Client: Which surface does this nanobody cover on its target, the plasmid stabilization protein from unclassified Candidatus Peregrinibacteria?

The target, possibly a single domain, is: MTDKIQKFFDSQDEKTKARLKKKLEDVEDNPFYGRNIKRMAGYGKNVYRLRVGDIRIIYLVNSNRSIEILDVDYRGNIY

The starting nanobody is: QVQLQESGGGLVQAGGSLRLSCAASGRTSRIAAVGWFRQAPGKEREFVAAILLILSIAKYVDSVKGRFTISRDNSKNTVYLEMNSLKPEDTAVYYCGARTFFSFNLATESDYDYWGQGTQVTVSS

The two are predicted to dock like this:
């Protein structure tokens, strides 16, 4: 899974990496709410999805508000 | 669970270069960031540089910007610190640390859970 996630991010161009960075900074500031954030009810407690264009990032928010990235892929390939 | 081993330290003249390596083994898939910290005699351990693995985003303490470069190999099992234009003030034991959670705040020592044993860097004048 981590190899999949790392390879996915490594395959993105510089423009997309910059967009991903900005959106992930927003998640760090508020992991629960935002235009591109959806709670994934039924996937477990505190699991969320971040949307960045066609990219979907699934993450967990731990009780101490630390974030774990669980999965990433293009829409239609994830969930 | 994670074991870290530093290498590449040594004695070098001012203006010289060294490349440190931090090799990770064990459950390395959980590592989100690797950082380099250093401790000079009589001082507290201080942040030097760190890399956030999934975006290869690097941060540096101001005193090393433009002189030090942090990087990783494609496997992310090894992180490098290339140190150029070394000064006597860079003399310290260099430690690599690893942490499992994602954050852009890379410089806080207490956020790192796994540590190597350190490698000595000595820069003579």
């Amino acid at each position: 899974m981590t190899d999949k996630i790392q390879k996915f991010f490594d395959s993105q161009d510089e423009k997309t990496k910059a967009r991903l960075k900005k959106k992930l900074e927003d998640v760090e500031d508020n992991p629960f709410y935002g235009r591109n954030i959806k709670r994934m009810a039924g996937y477990g407690k505190n699991v969320y999805r971040l949307r960045v264009g066609d990219i979907r990032i699934i993450y967990l928010v731990n009780s101490n508000r630390s974030i774990e990235i669980l999965d990433v892929d293009y829409r239609g390939n994830i969930y | 669970q994670v074991q870290l081993q530093e290498s590449g330290g040594g004695l070098v003249q001012a203006g010289g270069s060294l490349r440190l390596s931090c090799a990770a083994s064990g459950r390395t898939s959980r590592i989100a960031a690797v950082g380099w910290f250093r401790q000079a005699p009589g001082k507290e351990r201080e942040f030097v540089a760190a890399i956030l693995l999934i975006l290869s985003i690097a941060k540096y303490v101001d005193s090393v910007k433009g002189r030090f470069t942090i990087s990783r190999d494609n496997s992310k099992n090894t992180v490098y610190l290339e140190m150029n234009s070394l000064k006597p003030e860079d003399t310290a034991v260099y430690y690599c640390g690893a942490r499992t959670f994602f954050s852009f705040n890379l410089a806080t020592e207490s956020d790192y859970d796994y540590w190597g044993q350190g490698t000595q860097v000595t820069v003579s004048s």

Consultant: It covers a largely hydrophobic patch where helices meet a strand. Binder Ile54 and Leu55 in CDR2 rest on target Phe9, while Phe102 and Phe104 in CDR3 cover target Leu24, with Phe102 also reaching the strand at Ile67 and Ile69. Numbering is sequential along each chain, not an antibody scheme. All structures and changes in binding here are computed, not measured.

Client: Taking the starting nanobody as the current lead, what follows from Ile54 to Leu, Leu55 to Ala and Ser103 to Met?

Consultant: Predicted binding is much weaker, with no reliable pose. Alanine offers less surface to target Phe9 and Lys21, and methionine lacks the hydroxyl that bonds to target Glu28. Either could contribute.

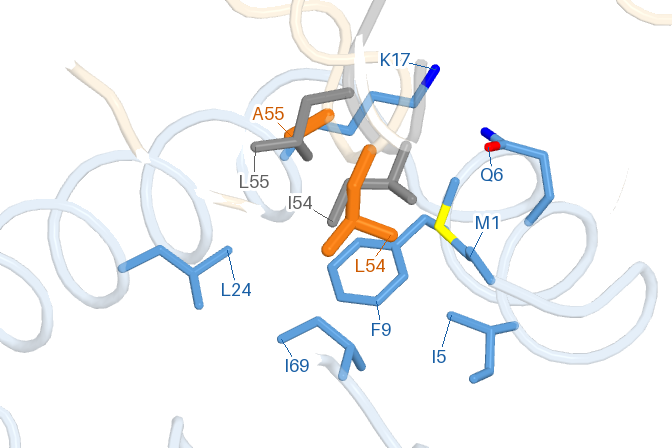
Binder Ile54 to Leu and Leu55 to Ala near target Gln6 and Phe9, with old side chains gray, new ones orange and target residues blue. These views use one predicted model apiece and draw its polar contacts as dashes; the text goes by what most predictions agree on, which may be fewer bonds.

Client: How about Leu53 to His, Ile57 to Glu and Phe104 to Ile?

Consultant: The modelled interaction gets much weaker. His53 keeps the backbone bond to target Gln6, and Glu57 adds a salt bridge to target Lys21. But Ile104 loses the packing against target Lys21 and Leu24, which may outweigh the charge pair.

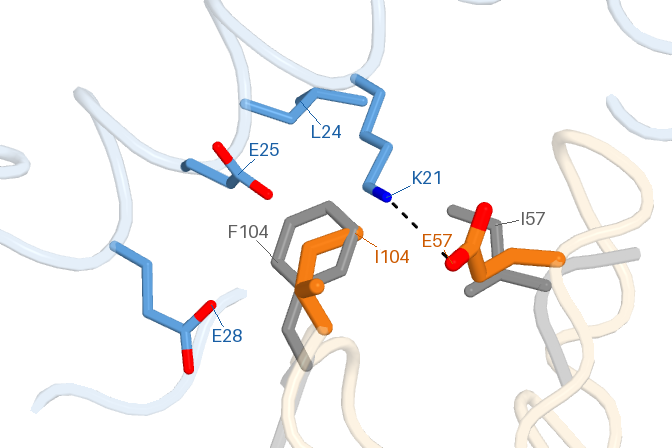
Binder Phe104 to Ile and Ile57 to Glu, with target Lys21, Leu24, Glu25 and Glu28.

Client: And Leu53 to Pro, Leu55 to Val and Asn105 to Asp?

Consultant: Predicted binding is far weaker, and the placement is uncertain. Proline constrains the CDR2 backbone, valine shortens the reach toward target Phe9, and aspartate puts negative charge near target Glu28. Their effects cannot be separated.

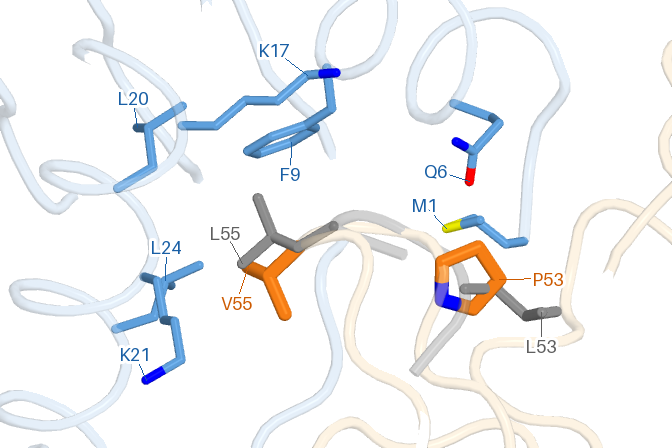
Binder Leu55 to Val and Leu53 to Pro, with target Gln6, Phe9 and Lys21.

Client: What about Ile54 to Thr, Phe102 to Tyr and Ser103 to Asp?

Consultant: The modelled interaction gets far weaker. The binder shifts, taking Tyr102 from target Leu24 toward Ile5. Asp103 bonds to target Asn62 and Ser66 but lies near the like-charged Glu68, and Thr54 brings a polar group against target Phe9. No single cause is isolated.

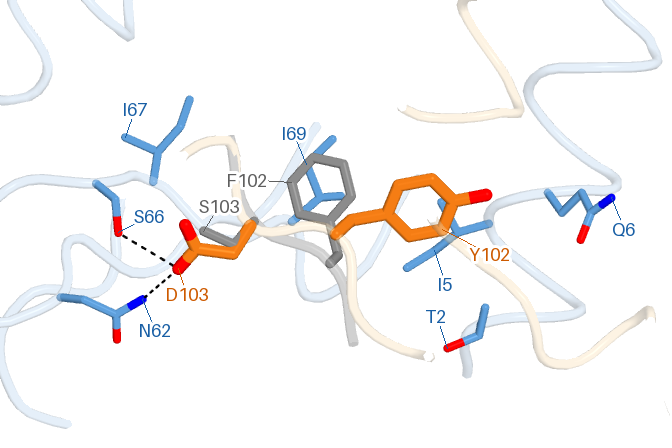
Binder Phe102 to Tyr and Ser103 to Asp near target Ile5, Asn62 and Ser66, with the old binder overlaid on the new pose.

Client: What do Ser29 to Asp and Phe101 to Leu do?

Consultant: They make predicted binding much weaker. Position 29 in CDR1 only grazes target Thr2 either way, while Leu101 gives up packing on target Ser66 and just brushes Glu68. These small changes hardly explain so large a drop.

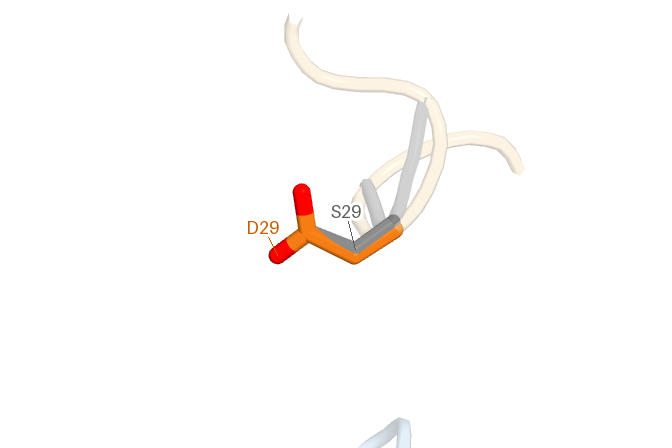
Binder Ser29 to Asp, with the old binder overlaid on the new pose and no target residue close enough to draw.

Client: Suppose the candidate has Leu55 to Gly, Ser103 to Pro and Phe104 to Leu?

Consultant: The modelled interaction gets much weaker, and no dependable pose emerges. Glycine removes the side chain lying on target Phe9, and proline cannot supply serine's hydrogen bond to target Glu28. The leucine's own effect is unresolved.

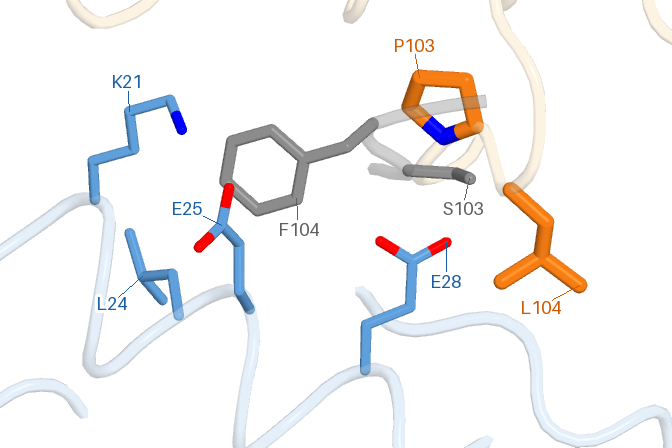
Binder Phe104 to Leu and Ser103 to Pro near target Leu24 and Glu28, with the candidate overlaid on the earlier pose.

Client: How do Thr28 to Ser, Ser29 to Gln and Phe102 to Tyr fare?

Consultant: Predicted binding is stronger, and this becomes the current lead. The pose shifts: Tyr102 packs on target Ile5 and Ile69, pairs backbones with Ile69 and hydrogen-bonds to Asp3, a polar partner that suits its hydroxyl. Binder Ser28 touches target Met1, and Gln29 has no steady contact.

Binder Arg30 and Lys59 gain salt bridges to target Asp3 and Glu28 respectively, while binder Phe104 now pairs backbones with target Ile67. Tyr102 also appeared in an unsuccessful candidate, so the credit belongs to the combination.

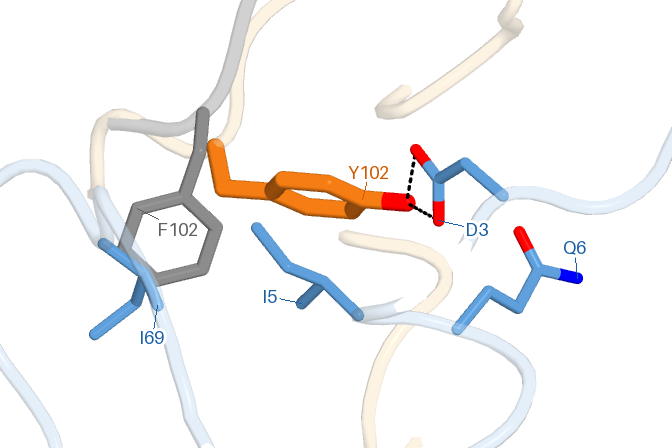
Binder Phe102 to Tyr near target Asp3, Ile5 and Ile69, with the old binder overlaid on the new pose.

Client: What does Leu55 to Ile do alone?

Consultant: Predicted binding is far weaker. Leucine nestles among target Phe9, Lys17, Leu20 and Lys21, whereas isoleucine loses Lys17 and Leu20 and touches Leu24. The two are equal in size, so the hollow seems sensitive to where the side chain branches.

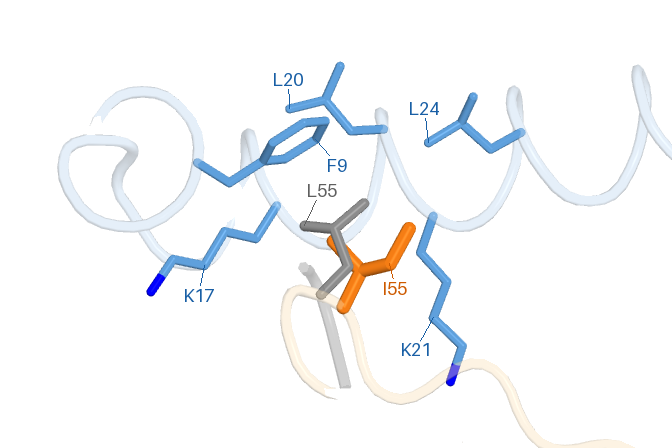
Binder Leu55 to Ile among target Phe9, Lys17, Leu20, Lys21 and Leu24.

Client: And Phe104 to Leu by itself?

Consultant: The modelled interaction is about the same, so the current lead stays. Leucine loses target Leu24 and Ile69 but keeps the backbone bond to Ile67, and binder Asn105 gains packing on target Ser66. The ring appears dispensable.

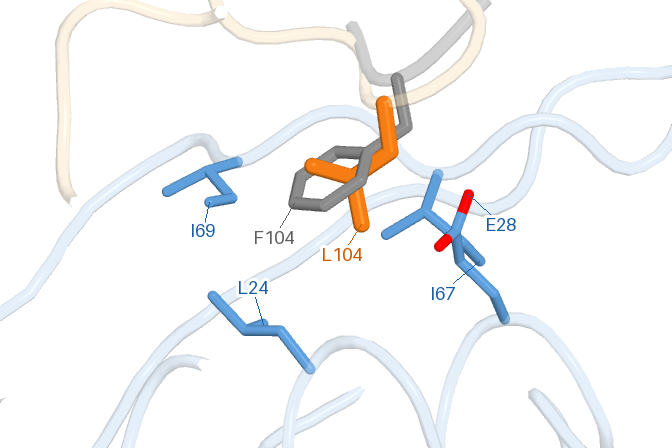
Binder Phe104 to Leu, with target Leu24, Glu28, Ile67 and Ile69.

Client: What if Phe104 to Leu comes with Ser28 to Thr and Ala32 to Ser?

Consultant: Then predicted binding is much weaker. Binder Thr28 loses target Met1, Ser32 makes no steady contact, and binder Arg30 loses its salt bridge to target Asp3. Since Leu104 alone is neutral, the CDR1 replacements are the likelier cause.

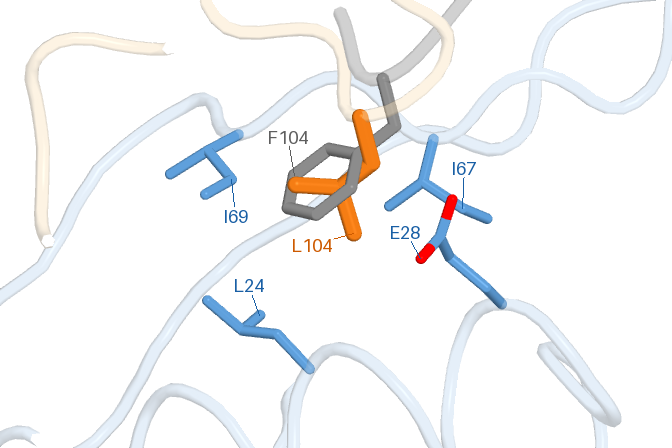
Binder Phe104 to Leu beside target Leu24, Ile67 and Ile69.

Client: Where do Leu53 to Phe and Phe101 to Leu take the design?

Consultant: The modelled interaction gets stronger, making this the current lead. Position 53 still only brushes target Gln6, and position 101 still packs on target Glu68, so the contacts do not explain the gain. Leu101 fared badly earlier, but with another partner replacement and a different pose.

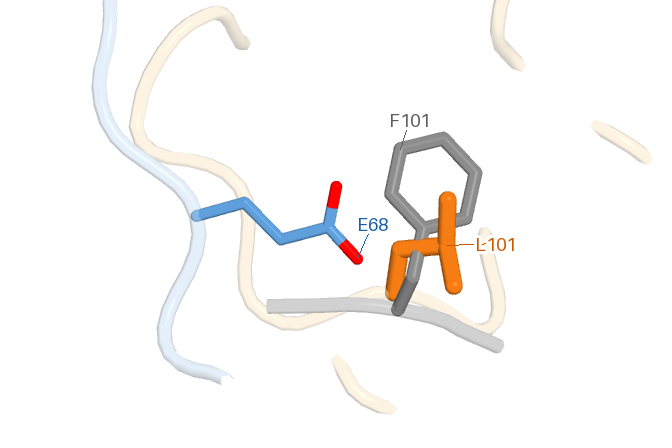
Binder Phe101 to Leu beside target Glu68.

Client: What comes of Leu55 to Gly, Ile57 to Val and Leu101 to Val?

Consultant: Predicted binding is far weaker, without a trustworthy pose. Each replacement trims hydrophobic surface, facing target Phe9, Lys21 and Glu68 respectively. Emptying the hollow at binder position 55 is a plausible cause, given its sensitivity to isoleucine.

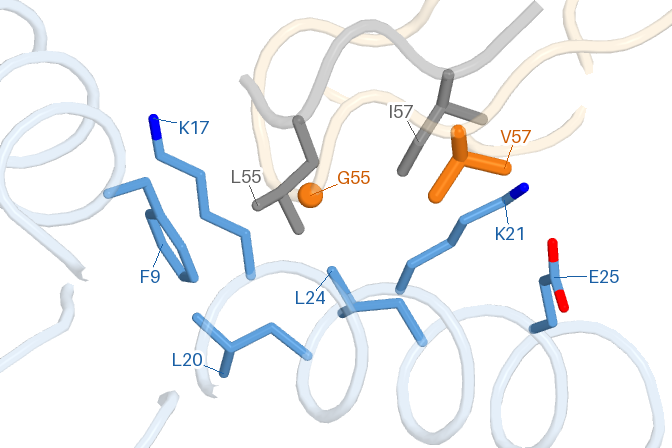
Binder Leu55 to Gly and Ile57 to Val, with target Phe9, Leu20 and Lys21.

Client: What is the effect of Lys59 to Met?

Consultant: The modelled interaction gets weaker. Lysine forms a salt bridge with target Glu28, while methionine, similarly long but uncharged, finds no steady partner. The positive charge evidently helps.

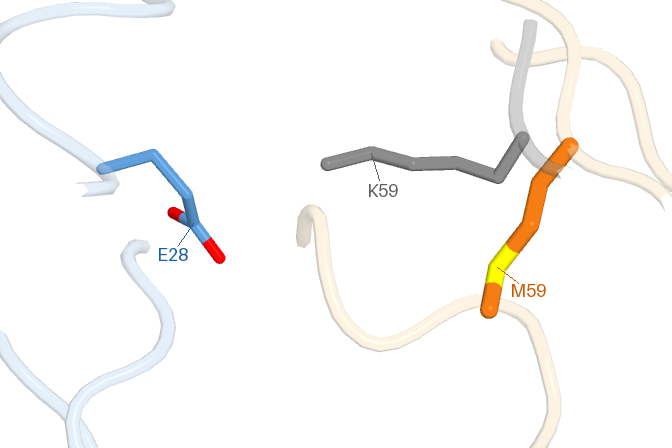
Binder Lys59 to Met near target Glu28.

Client: How about Ser28 to Asn, Leu101 to Pro and Ser103 to Asp?

Consultant: Predicted binding is essentially unchanged, and the current lead stays. Binder Asn28 makes no steady contact, and Pro101 still packs on target Glu68. Asp103 gains hydrogen bonds to target Asn62 and Ser66, perhaps offset by repulsion from Glu68.

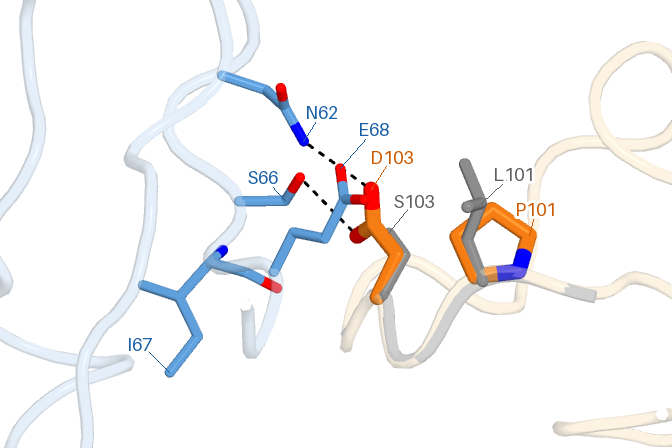
Binder Ser103 to Asp and Leu101 to Pro, with target Asn62, Ser66 and Glu68.

Client: And Phe53 to Tyr, Ser103 to Tyr and Phe104 to Tyr?

Consultant: Together they make the modelled interaction much weaker. Tyr53 still grazes target Gln6, and Tyr103 packs on target Glu68. Tyr104 loses packing on target Ile67 and Ile69, possibly because a hydroxyl suits that hydrophobic spot poorly.

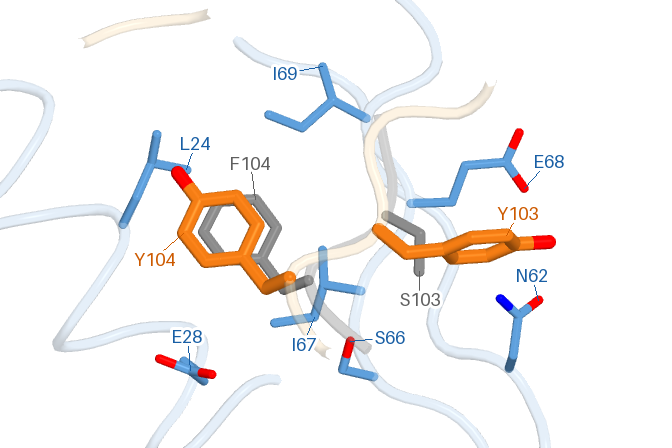
Binder Phe104 to Tyr and Ser103 to Tyr, with target Leu24, Ile67, Glu68 and Ile69.

Client: How does Phe104 to Leu fare on the current lead?

Consultant: Predicted binding is stronger, and it is carried forward. Leucine loses target Ile69 but keeps Leu24, Glu28 and Ile67, while binder Ser103 and Asn105 gain hydrogen bonds to the backbone of target Ile67. The smaller side chain may let the loop settle against the strand. This replacement was neutral before binder Phe53 and Leu101 arrived, so context seems to matter.

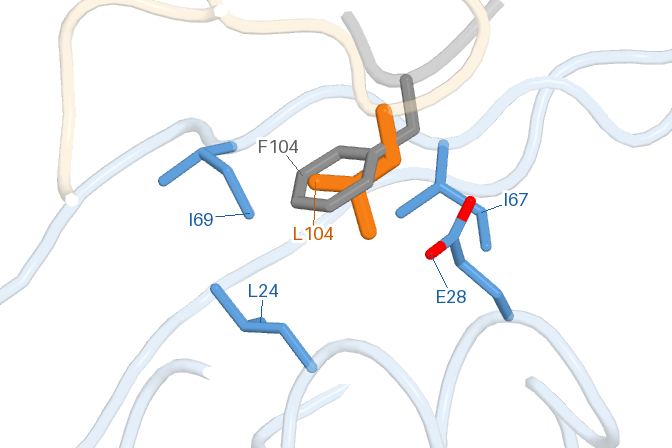
Binder Phe104 to Leu among target Leu24, Glu28, Ile67 and Ile69.

Client: What happens with Tyr102 to Ser and Leu104 to Val?

Consultant: The modelled interaction gets far weaker. Ser102 holds on to target Ile69 but loses Asp3 and Ile5. Val104 loses target Leu24 and the backbone bond to Ile67. Both are probably too short to span strand and helix.

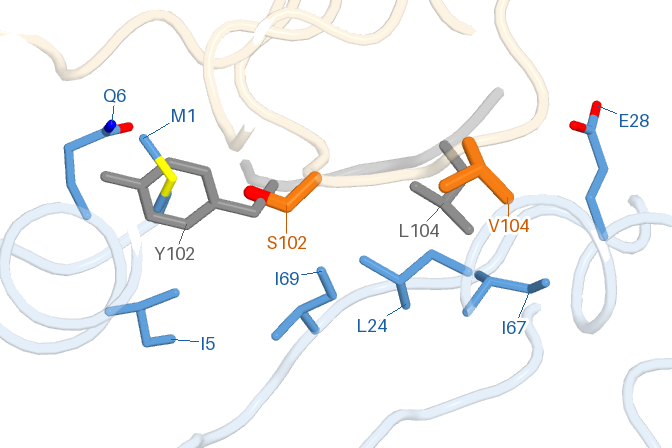
Binder Tyr102 to Ser and Leu104 to Val, with target Ile5, Leu24, Ile67 and Ile69.

Client: And Leu101 to His?

Consultant: Predicted binding is weaker. Histidine only skims target Glu68, where leucine packs. Binder Phe53, Ser103 and Leu104 also lose contacts with target Gln6, Ile67 and Leu24 respectively, suggesting that the polar ring unsettles the wider fit.

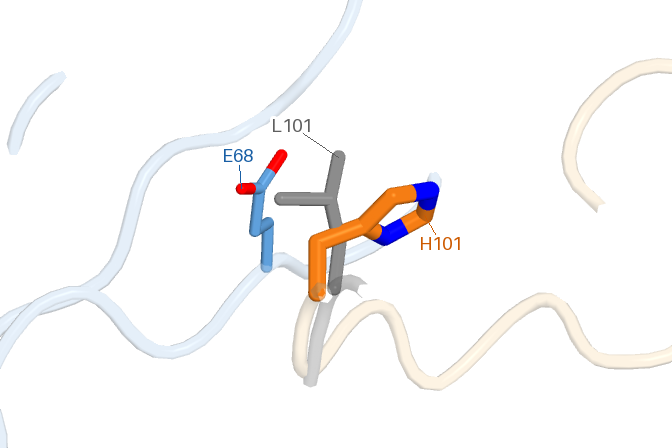
Binder Leu101 to His beside target Glu68.

Client: What about Leu55 to Ala, Leu101 to Gly and Leu104 to Arg?

Consultant: The modelled interaction gets much weaker, with no credible pose. Alanine and glycine remove packing surface, and arginine brings charge to a position facing target Leu24 and Ile67. Any of them could be responsible.

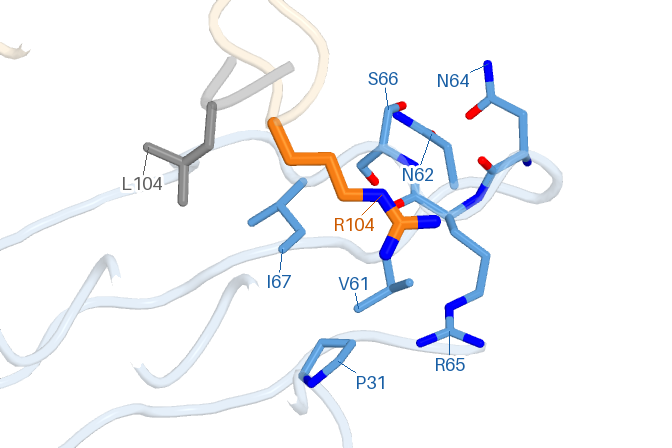
Binder Leu104 to Arg near target Asn62, Arg65 and Ile67, with the candidate overlaid on the earlier pose.

Client: Which design is best overall?

Consultant: The one carrying Thr28 to Ser, Ser29 to Gln, Leu53 to Phe, Phe101 to Leu, Phe102 to Tyr and Phe104 to Leu. Its predicted binding is far stronger than the starting nanobody's, and its modelled interface is confident.

Its sequence is: QVQLQESGGGLVQAGGSLRLSCAASGRSQRIAAVGWFRQAPGKEREFVAAILFILSIAKYVDSVKGRFTISRDNSKNTVYLEMNSLKPEDTAVYYCGARTLYSLNLATESDYDYWGQGTQVTVSS

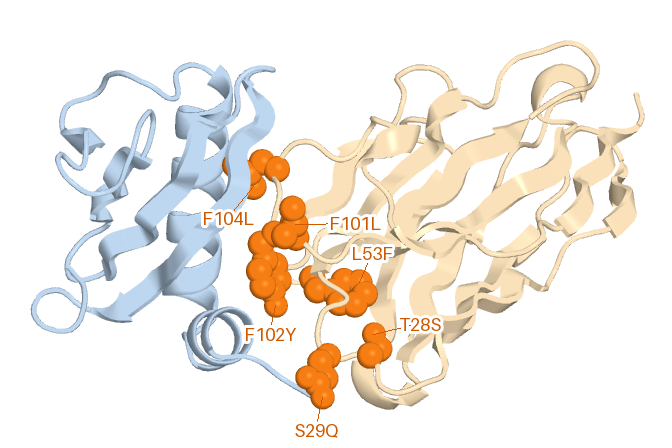
The whole final complex, with the target pale blue, the binder pale orange and side chains that differ from the start as orange spheres.

Client: So what does this target want from a binder?

Consultant: The predictions favor hydrophobic packing on the helices and backbone pairing along the strand. In the binder's CDR2, they favor Leu55 in the hollow by target Phe9 and Leu20, flanked by hydrophobic Ile54 and Ile57, with a positive Lys59 facing target Glu28.

In CDR3, they favor Tyr102 reaching target Asp3, Ile5 and Ile69, and a medium-sized hydrophobic Leu104 on target Leu24 and Ile67. Binder Ser103 and Asn105 add hydrogen bonds to the strand, and a nonpolar residue at binder position 101 rests on target Glu68.

They disfavor isoleucine at binder position 55, losing the charge at 59, and histidine at 101. Less certainly, since these came in combinations, they disfavor shrinking 55 or 102, and placing valine, isoleucine, tyrosine or arginine at 104.